Engineer: The target is the PDZ domain of mouse GIPC2: EVNVYKSEDSLGLTITDNGVGYAFIKRIKDGSTIDSVKTICVGDHIECINGENIVGWRHFEVAKKLKELKKEELFTLQLIE

The starting antibody Fv, numbered sequentially along each chain, is: VH: QVQLQQSGPRLVRPSQTLSLTCAISGDSISSSYNMWSWIRQSPSRGLEWLGRTYSRSSGGNDYAVSVKSRITVNPDTSRNQFTLQLNSVTPEDTALYYCARLIPRIGGFDIWGQGTLVTVSS VL: QSALTQPASVSGSPGQSITISCTGTSSDIGGYNAVSWYQQHPDKAPKVLLYEVSKRASGVSSRFSGSKSGNTASLTISGLQAEDQADYHCSSTLNSYTFVFGGGTKLTVL

Predicted structure:
Amino acid sequence: EVNVYKSEDSLGLTITDNGVGYAFIKRIKDGSTIDSVKTICVGDHIECINGENIVGWRHFEVAKKLKELKKEELFTLQLIE
Amino acid sequence: QVQLQQSGPRLVRPSQTLSLTCAISGDSISSSYNMWSWIRQSPSRGLEWLGRTYSRSSGGNDYAVSVKSRITVNPDTSRNQFTLQLNSVTPEDTALYYCARLIPRIGGFDIWGQGTLVTVSS
Amino acid sequence: QSALTQPASVSGSPGQSITISCTGTSSDIGGYNAVSWYQQHPDKAPKVLLYEVSKRASGVSSRFSGSKSGNTASLTISGLQAEDQADYHCSSTLNSYTFVFGGGTKLTVL
Repeated sequence: EVNVYKSEDSLGLTITDNGVGYAFIKRIKDGSTIDSVKTICVGDHIECINGENIVGWRHFEVAKKLKELKKEELFTLQLIE
Repeated sequence: QVQLQQSGPRLVRPSQTLSLTCAISGDSISSSYNMWSWIRQSPSRGLEWLGRTYSRSSGGNDYAVSVKSRITVNPDTSRNQFTLQLNSVTPEDTALYYCARLIPRIGGFDIWGQGTLVTVSS
Repeated sequence: QSALTQPASVSGSPGQSITISCTGTSSDIGGYNAVSWYQQHPDKAPKVLLYEVSKRASGVSSRFSGSKSGNTASLTISGLQAEDQADYHCSSTLNSYTFVFGGGTKLTVL
């Protein structure tokens, strides 16, 4: 589990999935909010966002949930890998 | 220890709705992240994935393009089961129907029901 | 829409190795590492052998192995035994949200 402060509107994450609703990080933009969090890596799977289980979600739904997180607040990610 | 037990009619007339039920033991549809699917098998088409549902997420159902306009798969969390409804059937829908558990983390069907042979005939 | 292509039949003698191919497209096998293989004996439900291209399900002999290259996945059975005589099916995700199966391969052990 990782805490992230959303200092900007964009986190710098590109999300995809394995074809059956197991979302993972495809790319992290250099210098982005997520890039500054050392424990987050390309290839990590996302299972929960703010305690909500997102396993089975389409990757665009996951991306939308991340985009809708409030700026200047902490949020949590549960990652696997 | 996880088992899927199927039930439903074996003969359906053309234009009617095919309805099947799959009861789950050893896993919980309401608390599991797993997805629940229907797959059918015929000599001419082999195995054919039809669709899936899950009970815990707003992610919705996915259906095969070939049946998308006629199919519904629903969870029933109170009875720990899920159902298949296939509307407006024709003899081409005659097949051996299976339910199966889809494990999202590995992308595969690890537990299958016993199969129900459904004949669509006038 | 597209089915995966498998040979209709394959045969081998006890002790030999055989390989069953499963060919798709960039929308399924080529695009994802979600290839599974299933063994089906007569009048039985399919039983999963492999997940994620090459990972064996619990209790599956190390004689079963899997791989893929480009749009083609392969199942290899080494040390062929009489009880391996069955139908074998491959599957893959298709376009991120659906699944497709191969047409199946009948393995005969002579």

Analyst: Every structure and outcome here comes from prediction, with no measured affinity behind it.

Engineer: The first trial changes light-chain threonine 93 to tyrosine. The threonine rests against target Gly19 and Val20. What happens?

Analyst: Predicted affinity falls, and no reliable binding arrangement emerges. A large ring may fit poorly beside this target loop.

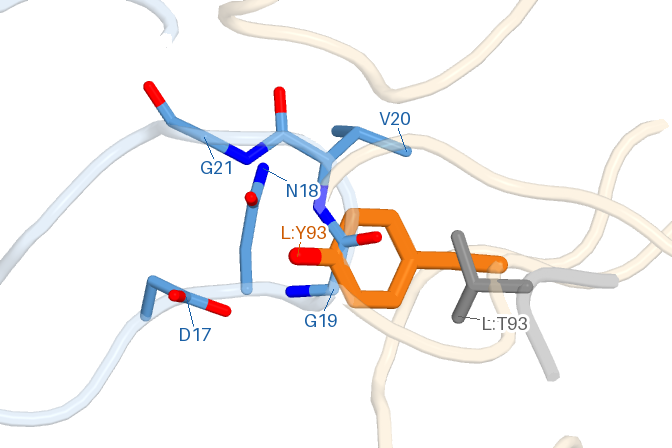
Light-chain threonine 93 to tyrosine, overlaid on the parent pose, with the old side chain gray, the new orange and target Asp17 through Gly21 blue. In every panel, a dashed line is a polar contact in that particular model; the text follows the consensus of the predictions, so the two can differ.

Engineer: What about light-chain threonine 93 to glutamate, with heavy-chain tyrosine 54 to threonine? That tyrosine has no consistent target contact.

Analyst: The pair is inferior by the score and cannot be placed confidently. A charge may be unwelcome beside target Val20, though either mutation could be responsible.

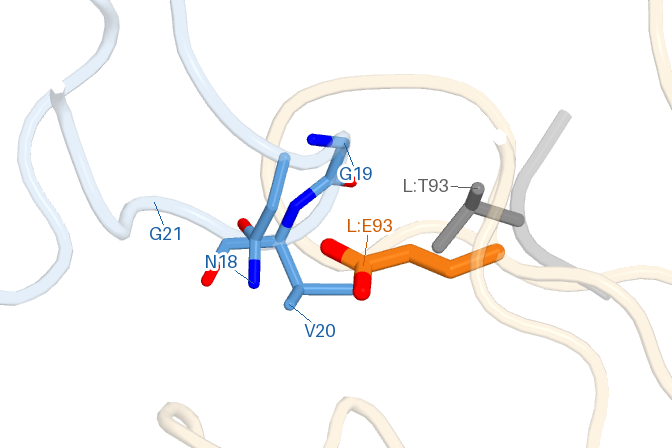
Light-chain threonine 93 to glutamate, overlaid on the parent pose beside target Asn18 through Gly21.

Engineer: Next is heavy-chain glycine 107 to tyrosine, where the glycine grazes target Val20.

Analyst: The calculation disfavors it and leaves the pose uncertain. This CDR-H3 position may need glycine's small size or backbone freedom.

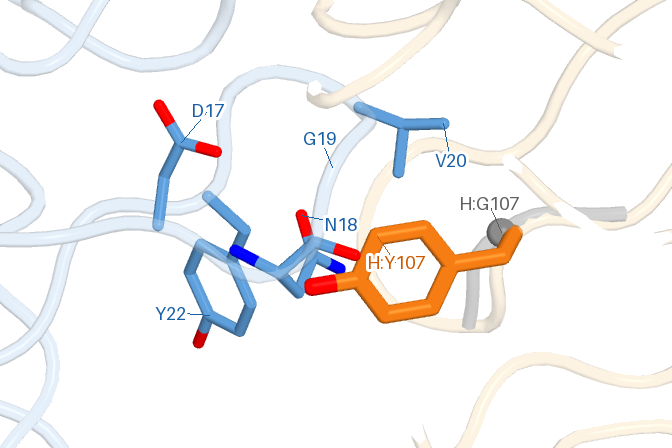
Heavy-chain glycine 107 to tyrosine, overlaid on the parent pose near target Asp17 through Val20 and Tyr22.

Engineer: And heavy-chain tyrosine 33 to phenylalanine with serine 58 to aspartate? The tyrosine lies against target Asn53 and Val55, and the serine brushes target Trp57 and Glu61.

Analyst: Predicted affinity is essentially unchanged, so the parent sequence stays. Phenylalanine keeps both contacts and adds target Glu47, suggesting the hydroxyl is dispensable here. The aspartate has no regular partner, while heavy-chain Arg56 gains a salt bridge to target Glu61.

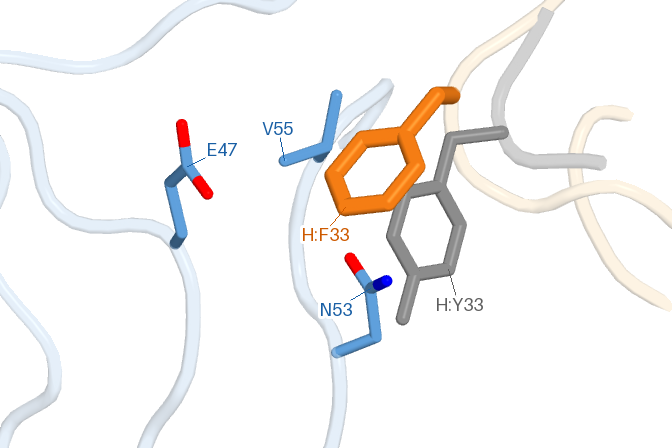
Heavy-chain tyrosine 33 to phenylalanine, with target Glu47, Asn53 and Val55.

Engineer: Now heavy-chain glycine 59 to asparagine and proline 104 to asparagine, plus light-chain tyrosine 97 to histidine. On the target, the glycine skims Glu61, the proline meets Val55 and has a backbone hydrogen bond to Asn18, and the tyrosine leans on Arg58.

Analyst: This variant is inferior by the score, with no dependable pose. More polar replacements for the proline and tyrosine may sacrifice packing, but the three effects cannot be separated.

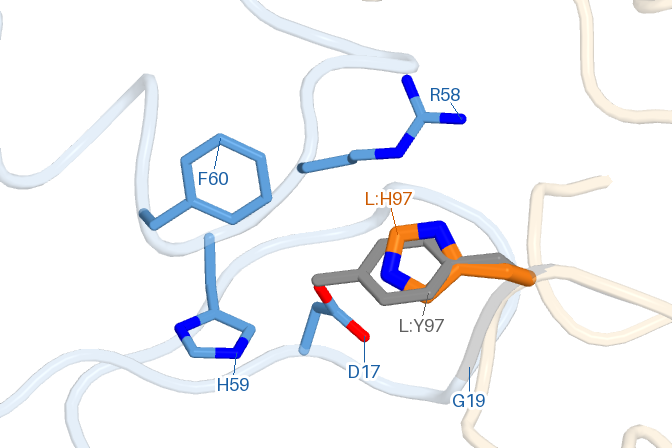
Light-chain tyrosine 97 to histidine, overlaid on the parent pose near target Asp17, Gly19 and Arg58 through Phe60.

Engineer: How about heavy-chain serine 32 to asparagine with light-chain threonine 93 to valine? The serine has no stable contact, and the threonine meets target Gly19 and Val20.

Analyst: Predicted affinity rises, and this becomes the parent sequence. Valine keeps both contacts, and the asparagine just reaches target Asn53 and Val55. Heavy-chain Leu102 gains packing against target Val20, while heavy-chain Tyr33 loses target Val55. Valine has threonine's shape with a methyl replacing the hydroxyl, which may suit this nonpolar patch, although neither mutation is tested alone.

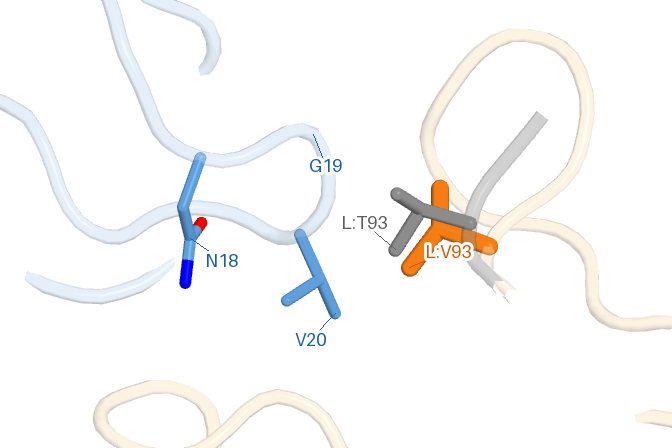
Light-chain threonine 93 to valine, with target Asn18, Gly19 and Val20.

Engineer: Next come heavy-chain arginine 56 to aspartate and leucine 102 to serine, with light-chain tyrosine 97 to valine. The arginine touches target Trp57, and the leucine target Val20. The tyrosine now spans target Gly19 through Gly21 and Arg58, hydrogen-bonding to the backbone of both loops.

Analyst: The calculation strongly disfavors this and yields no trustworthy pose. Shortening all three probably strips away packing, and aspartate may repel target Glu61.

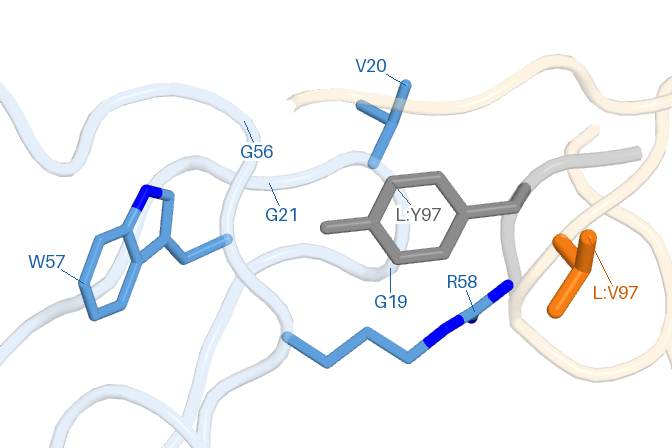
Light-chain tyrosine 97 to valine, overlaid on the parent pose with target Gly19 through Gly21 and Gly56 through Arg58.

Engineer: And light-chain tyrosine 97 to leucine, with heavy-chain asparagine 32 to threonine? The tyrosine bridges those loops, and the asparagine grazes target Asn53 and Val55.

Analyst: Predicted affinity falls, and the new contacts are uncertain. Leucine is hydrophobic but lacks the flat ring and hydroxyl, which may account for part of the loss.

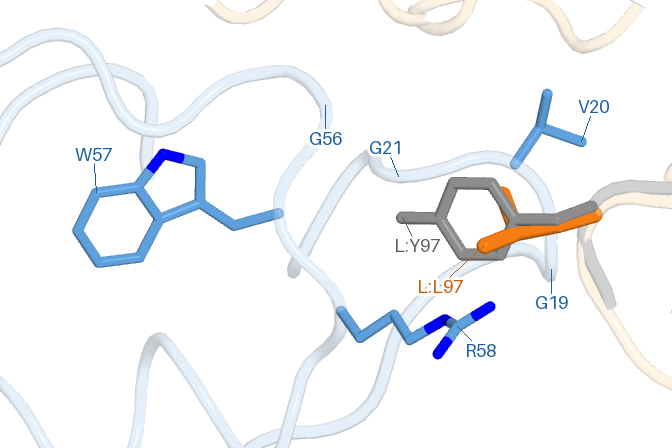
Light-chain tyrosine 97 to leucine, with target Gly19 through Gly21 and Gly56 through Arg58.

Engineer: What of heavy-chain methionine 35 to glutamine and proline 104 to valine, plus light-chain asparagine 95 to glutamate? The methionine contacts target Gly56, the proline target Asn18 and Val55, and the asparagine nothing consistently.

Analyst: The combination is superior by the score and becomes the parent sequence. Glutamine hydrogen-bonds to the backbone of target Val20. Valine keeps the proline's contacts and adds target Gly21 and Tyr22, while glutamate finds no steady partner. Heavy-chain Tyr33 regains target Val55, but light-chain Val93 and Tyr97 lose target Val20, and the latter loses its backbone bond to target Gly19. The added bond and packing plausibly outweigh these losses, though no single mutation can take the credit.

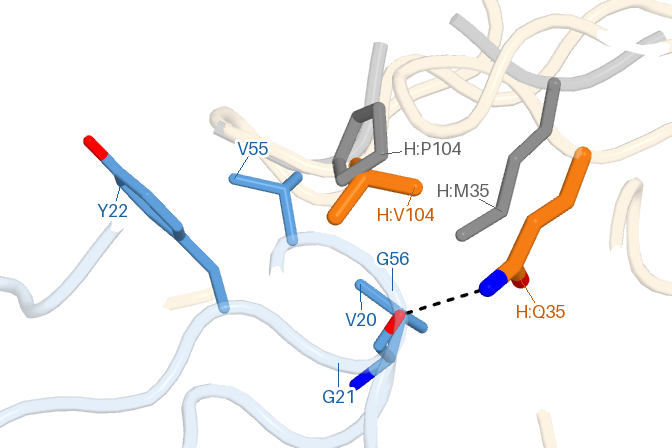
Heavy-chain proline 104 to valine and methionine 35 to glutamine, with target Val20 through Tyr22, Val55 and Gly56.

Engineer: Now light-chain valine 93 to tyrosine. The valine sits against target Gly19.

Analyst: Predicted affinity falls sharply. Tyrosine reaches target Asn18 and Gly19, but light-chain Tyr32 loses that glycine. Heavy-chain Val104 trades target Val55 for Val20, and heavy-chain Arg52 bonds to the backbone of target Gly19. The ring seems to gain contact by disturbing its neighbors.

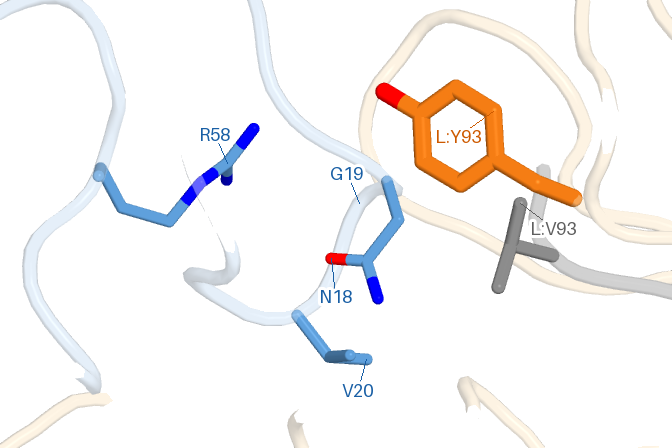
Light-chain valine 93 to tyrosine, with target Asn18 through Val20 and Arg58.

Engineer: What about heavy-chain arginine 52 to tyrosine with light-chain tyrosine 97 to aspartate? The arginine is near the like charge of target Arg58. The tyrosine contacts target Gly19 and Arg58 and hydrogen-bonds to target His59.

Analyst: By the score it is far inferior, and its placement is unresolved. Losing the light-chain ring may cost more than relieving the repulsion gains.

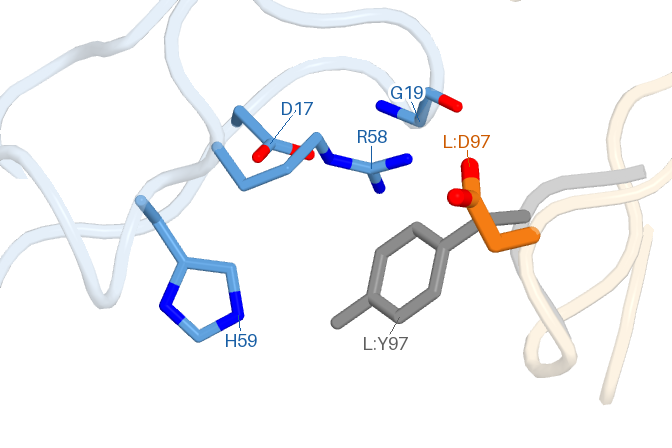
Light-chain tyrosine 97 to aspartate, overlaid on the parent pose with target Asp17, Gly19, Arg58 and His59.

Engineer: And that same light-chain mutation with heavy-chain valine 104 to glutamine? The valine covers target Gly21, Tyr22 and Val55, with a backbone bond to target Asn18.

Analyst: This is heavily disfavored by the calculation, again without a credible pose. Both mutations put polar groups at packing sites, which probably weakens the fit.

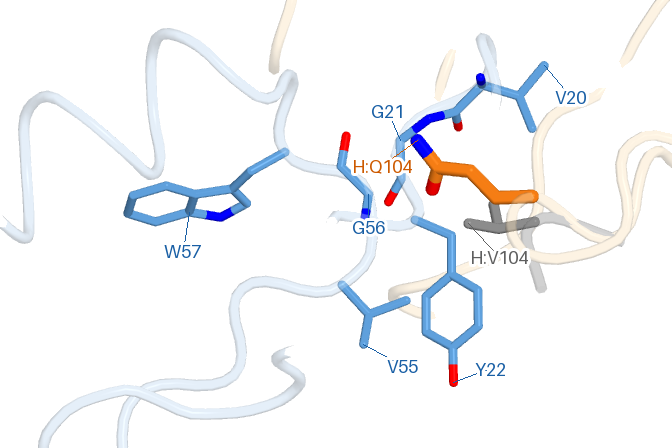
Heavy-chain valine 104 to glutamine, overlaid on the parent pose with target Val20 through Tyr22 and Val55 through Trp57.

Engineer: Next is heavy-chain isoleucine 106 to leucine. The isoleucine only brushes target Asn18.

Analyst: The calculation favors it, so it joins the parent sequence. Leucine makes the same faint contact, which does not explain the gain. Elsewhere, heavy-chain Asn32 settles against target Asn53, light-chain Tyr97 gains packing and a hydrogen bond with target Asp17, and heavy-chain Val104 loses target Gly21. The benefit may be indirect.

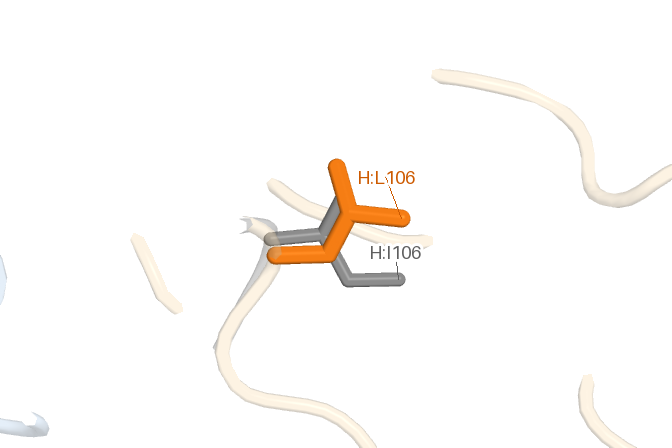
Heavy-chain isoleucine 106 to leucine, with no target residue near enough to draw.

Engineer: How about heavy-chain asparagine 32 to glutamine, arginine 56 to serine and arginine 105 to isoleucine? On the target, the asparagine hydrogen-bonds to Asn53, while the arginines lie against Trp57 and Tyr22 and form salt bridges with Glu61 and Glu47, respectively.

Analyst: Predicted affinity falls steeply, and no clear pose remains. Losing both salt bridges is a likely cause, though the longer glutamine may contribute.

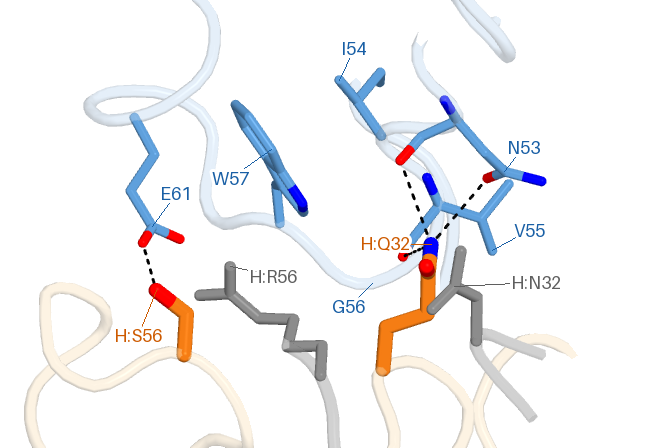
Heavy-chain asparagine 32 to glutamine and arginine 56 to serine, with target Asn53 through Trp57 and Glu61.

Engineer: Now heavy-chain glutamine 35 to tryptophan with light-chain tyrosine 32 to serine. The glutamine at this point skims target Val20 and Gly56, and the tyrosine covers target Asn18 and Gly19.

Analyst: The pair is markedly inferior by the score. Tryptophan presses against target Val20, but serine scarcely reaches target Asn18. Despite some added contacts elsewhere, heavy-chain Asn32 loses its bond to target Asn53. Lost tyrosine packing, tryptophan's bulk or both could be responsible.

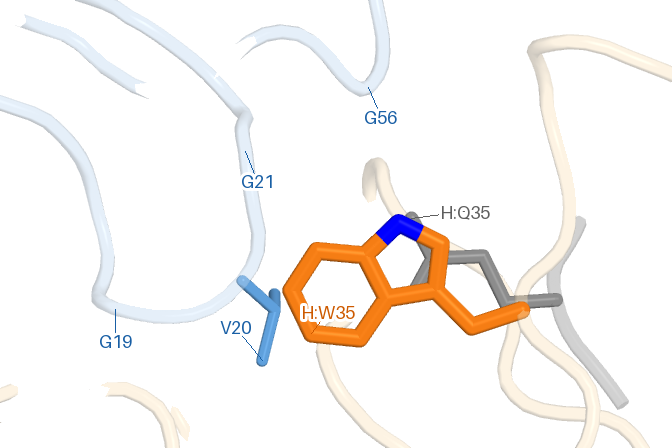
Heavy-chain glutamine 35 to tryptophan, with target Gly19 through Gly21 and Gly56.

Engineer: And heavy-chain glutamine 35 to phenylalanine with arginine 105 to leucine? The glutamine has those same light contacts, and the arginine engages target Tyr22 and Glu47.

Analyst: The calculation disfavors it by a wide margin. Phenylalanine meets target Gly56, and leucine contacts target Tyr22 and His45, with a backbone bond to target Asn18. Heavy-chain Tyr33 hydrogen-bonds to target Glu47, but the salt bridge is gone, as is heavy-chain Asn32's bond to target Asn53. The new contacts apparently cannot compensate.

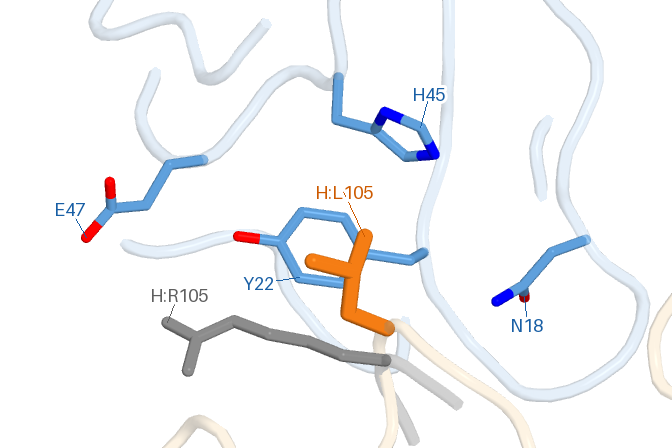
Heavy-chain arginine 105 to leucine, with target Asn18, Tyr22, His45 and Glu47.

Engineer: What about heavy-chain arginine 56 to asparagine? The arginine rests on target Trp57 and pairs with target Glu61.

Analyst: Predicted affinity falls. Asparagine only grazes target Val55, Gly56 and Trp57, suggesting this site needs arginine's reach and positive charge.

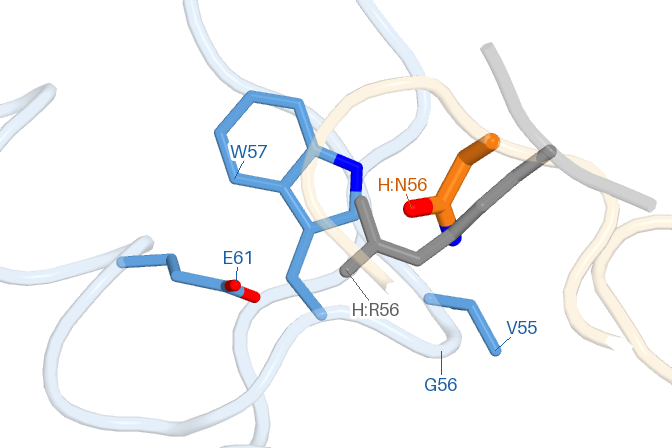
Heavy-chain arginine 56 to asparagine, with target Val55 through Trp57 and Glu61.

Engineer: Which design is best overall?

Analyst: It carries heavy-chain Asn32, Gln35, Val104 and Leu106 with light-chain Val93 and Glu95. It is far superior to the start by the score, and its predicted interface is confident: VH: QVQLQQSGPRLVRPSQTLSLTCAISGDSISSNYNQWSWIRQSPSRGLEWLGRTYSRSSGGNDYAVSVKSRITVNPDTSRNQFTLQLNSVTPEDTALYYCARLIVRLGGFDIWGQGTLVTVSS VL: QSALTQPASVSGSPGQSITISCTGTSSDIGGYNAVSWYQQHPDKAPKVLLYEVSKRASGVSSRFSGSKSGNTASLTISGLQAEDQADYHCSSVLESYTFVFGGGTKLTVL

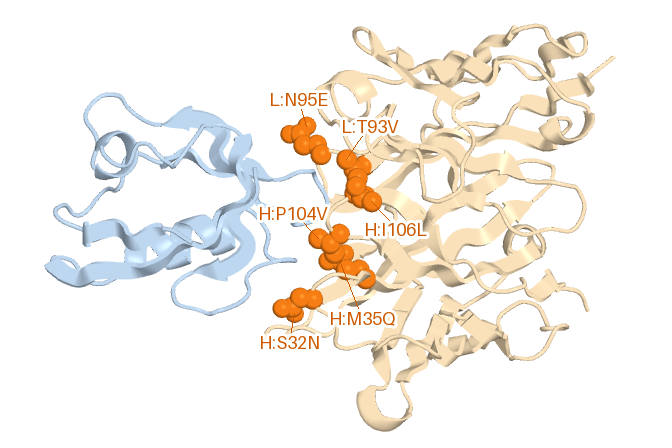
The final complex, with the target pale blue, the binder pale orange and side chains that differ from the start as orange spheres.

Engineer: What does this target want from a binder?

Analyst: The predictions favor long, positive side chains at heavy-chain 56 and 105, each lying against a target aromatic ring and pairing with a glutamate. Heavy-chain Asp62 supplies the opposite charge to target Arg58.

Around the target loop from Asn18 to Tyr22, they favor hydrophobic packing from heavy-chain Leu102 and light-chain Tyr32 and Phe99, with a compact residue such as valine at light-chain 93. Heavy-chain Val104 and light-chain Tyr97 link that loop to target Val55 and Arg58, while heavy-chain Asn32 and Tyr33 hydrogen-bond to target Asn53.

Single mutations argue against tyrosine at light-chain 93 or heavy-chain 107, and against a short, neutral residue at heavy-chain 56. Combined mutations suggest, less firmly, avoiding aromatics at heavy-chain 35, polar residues at heavy-chain 104, and the loss of heavy-chain Arg105 or light-chain Tyr32 or Tyr97.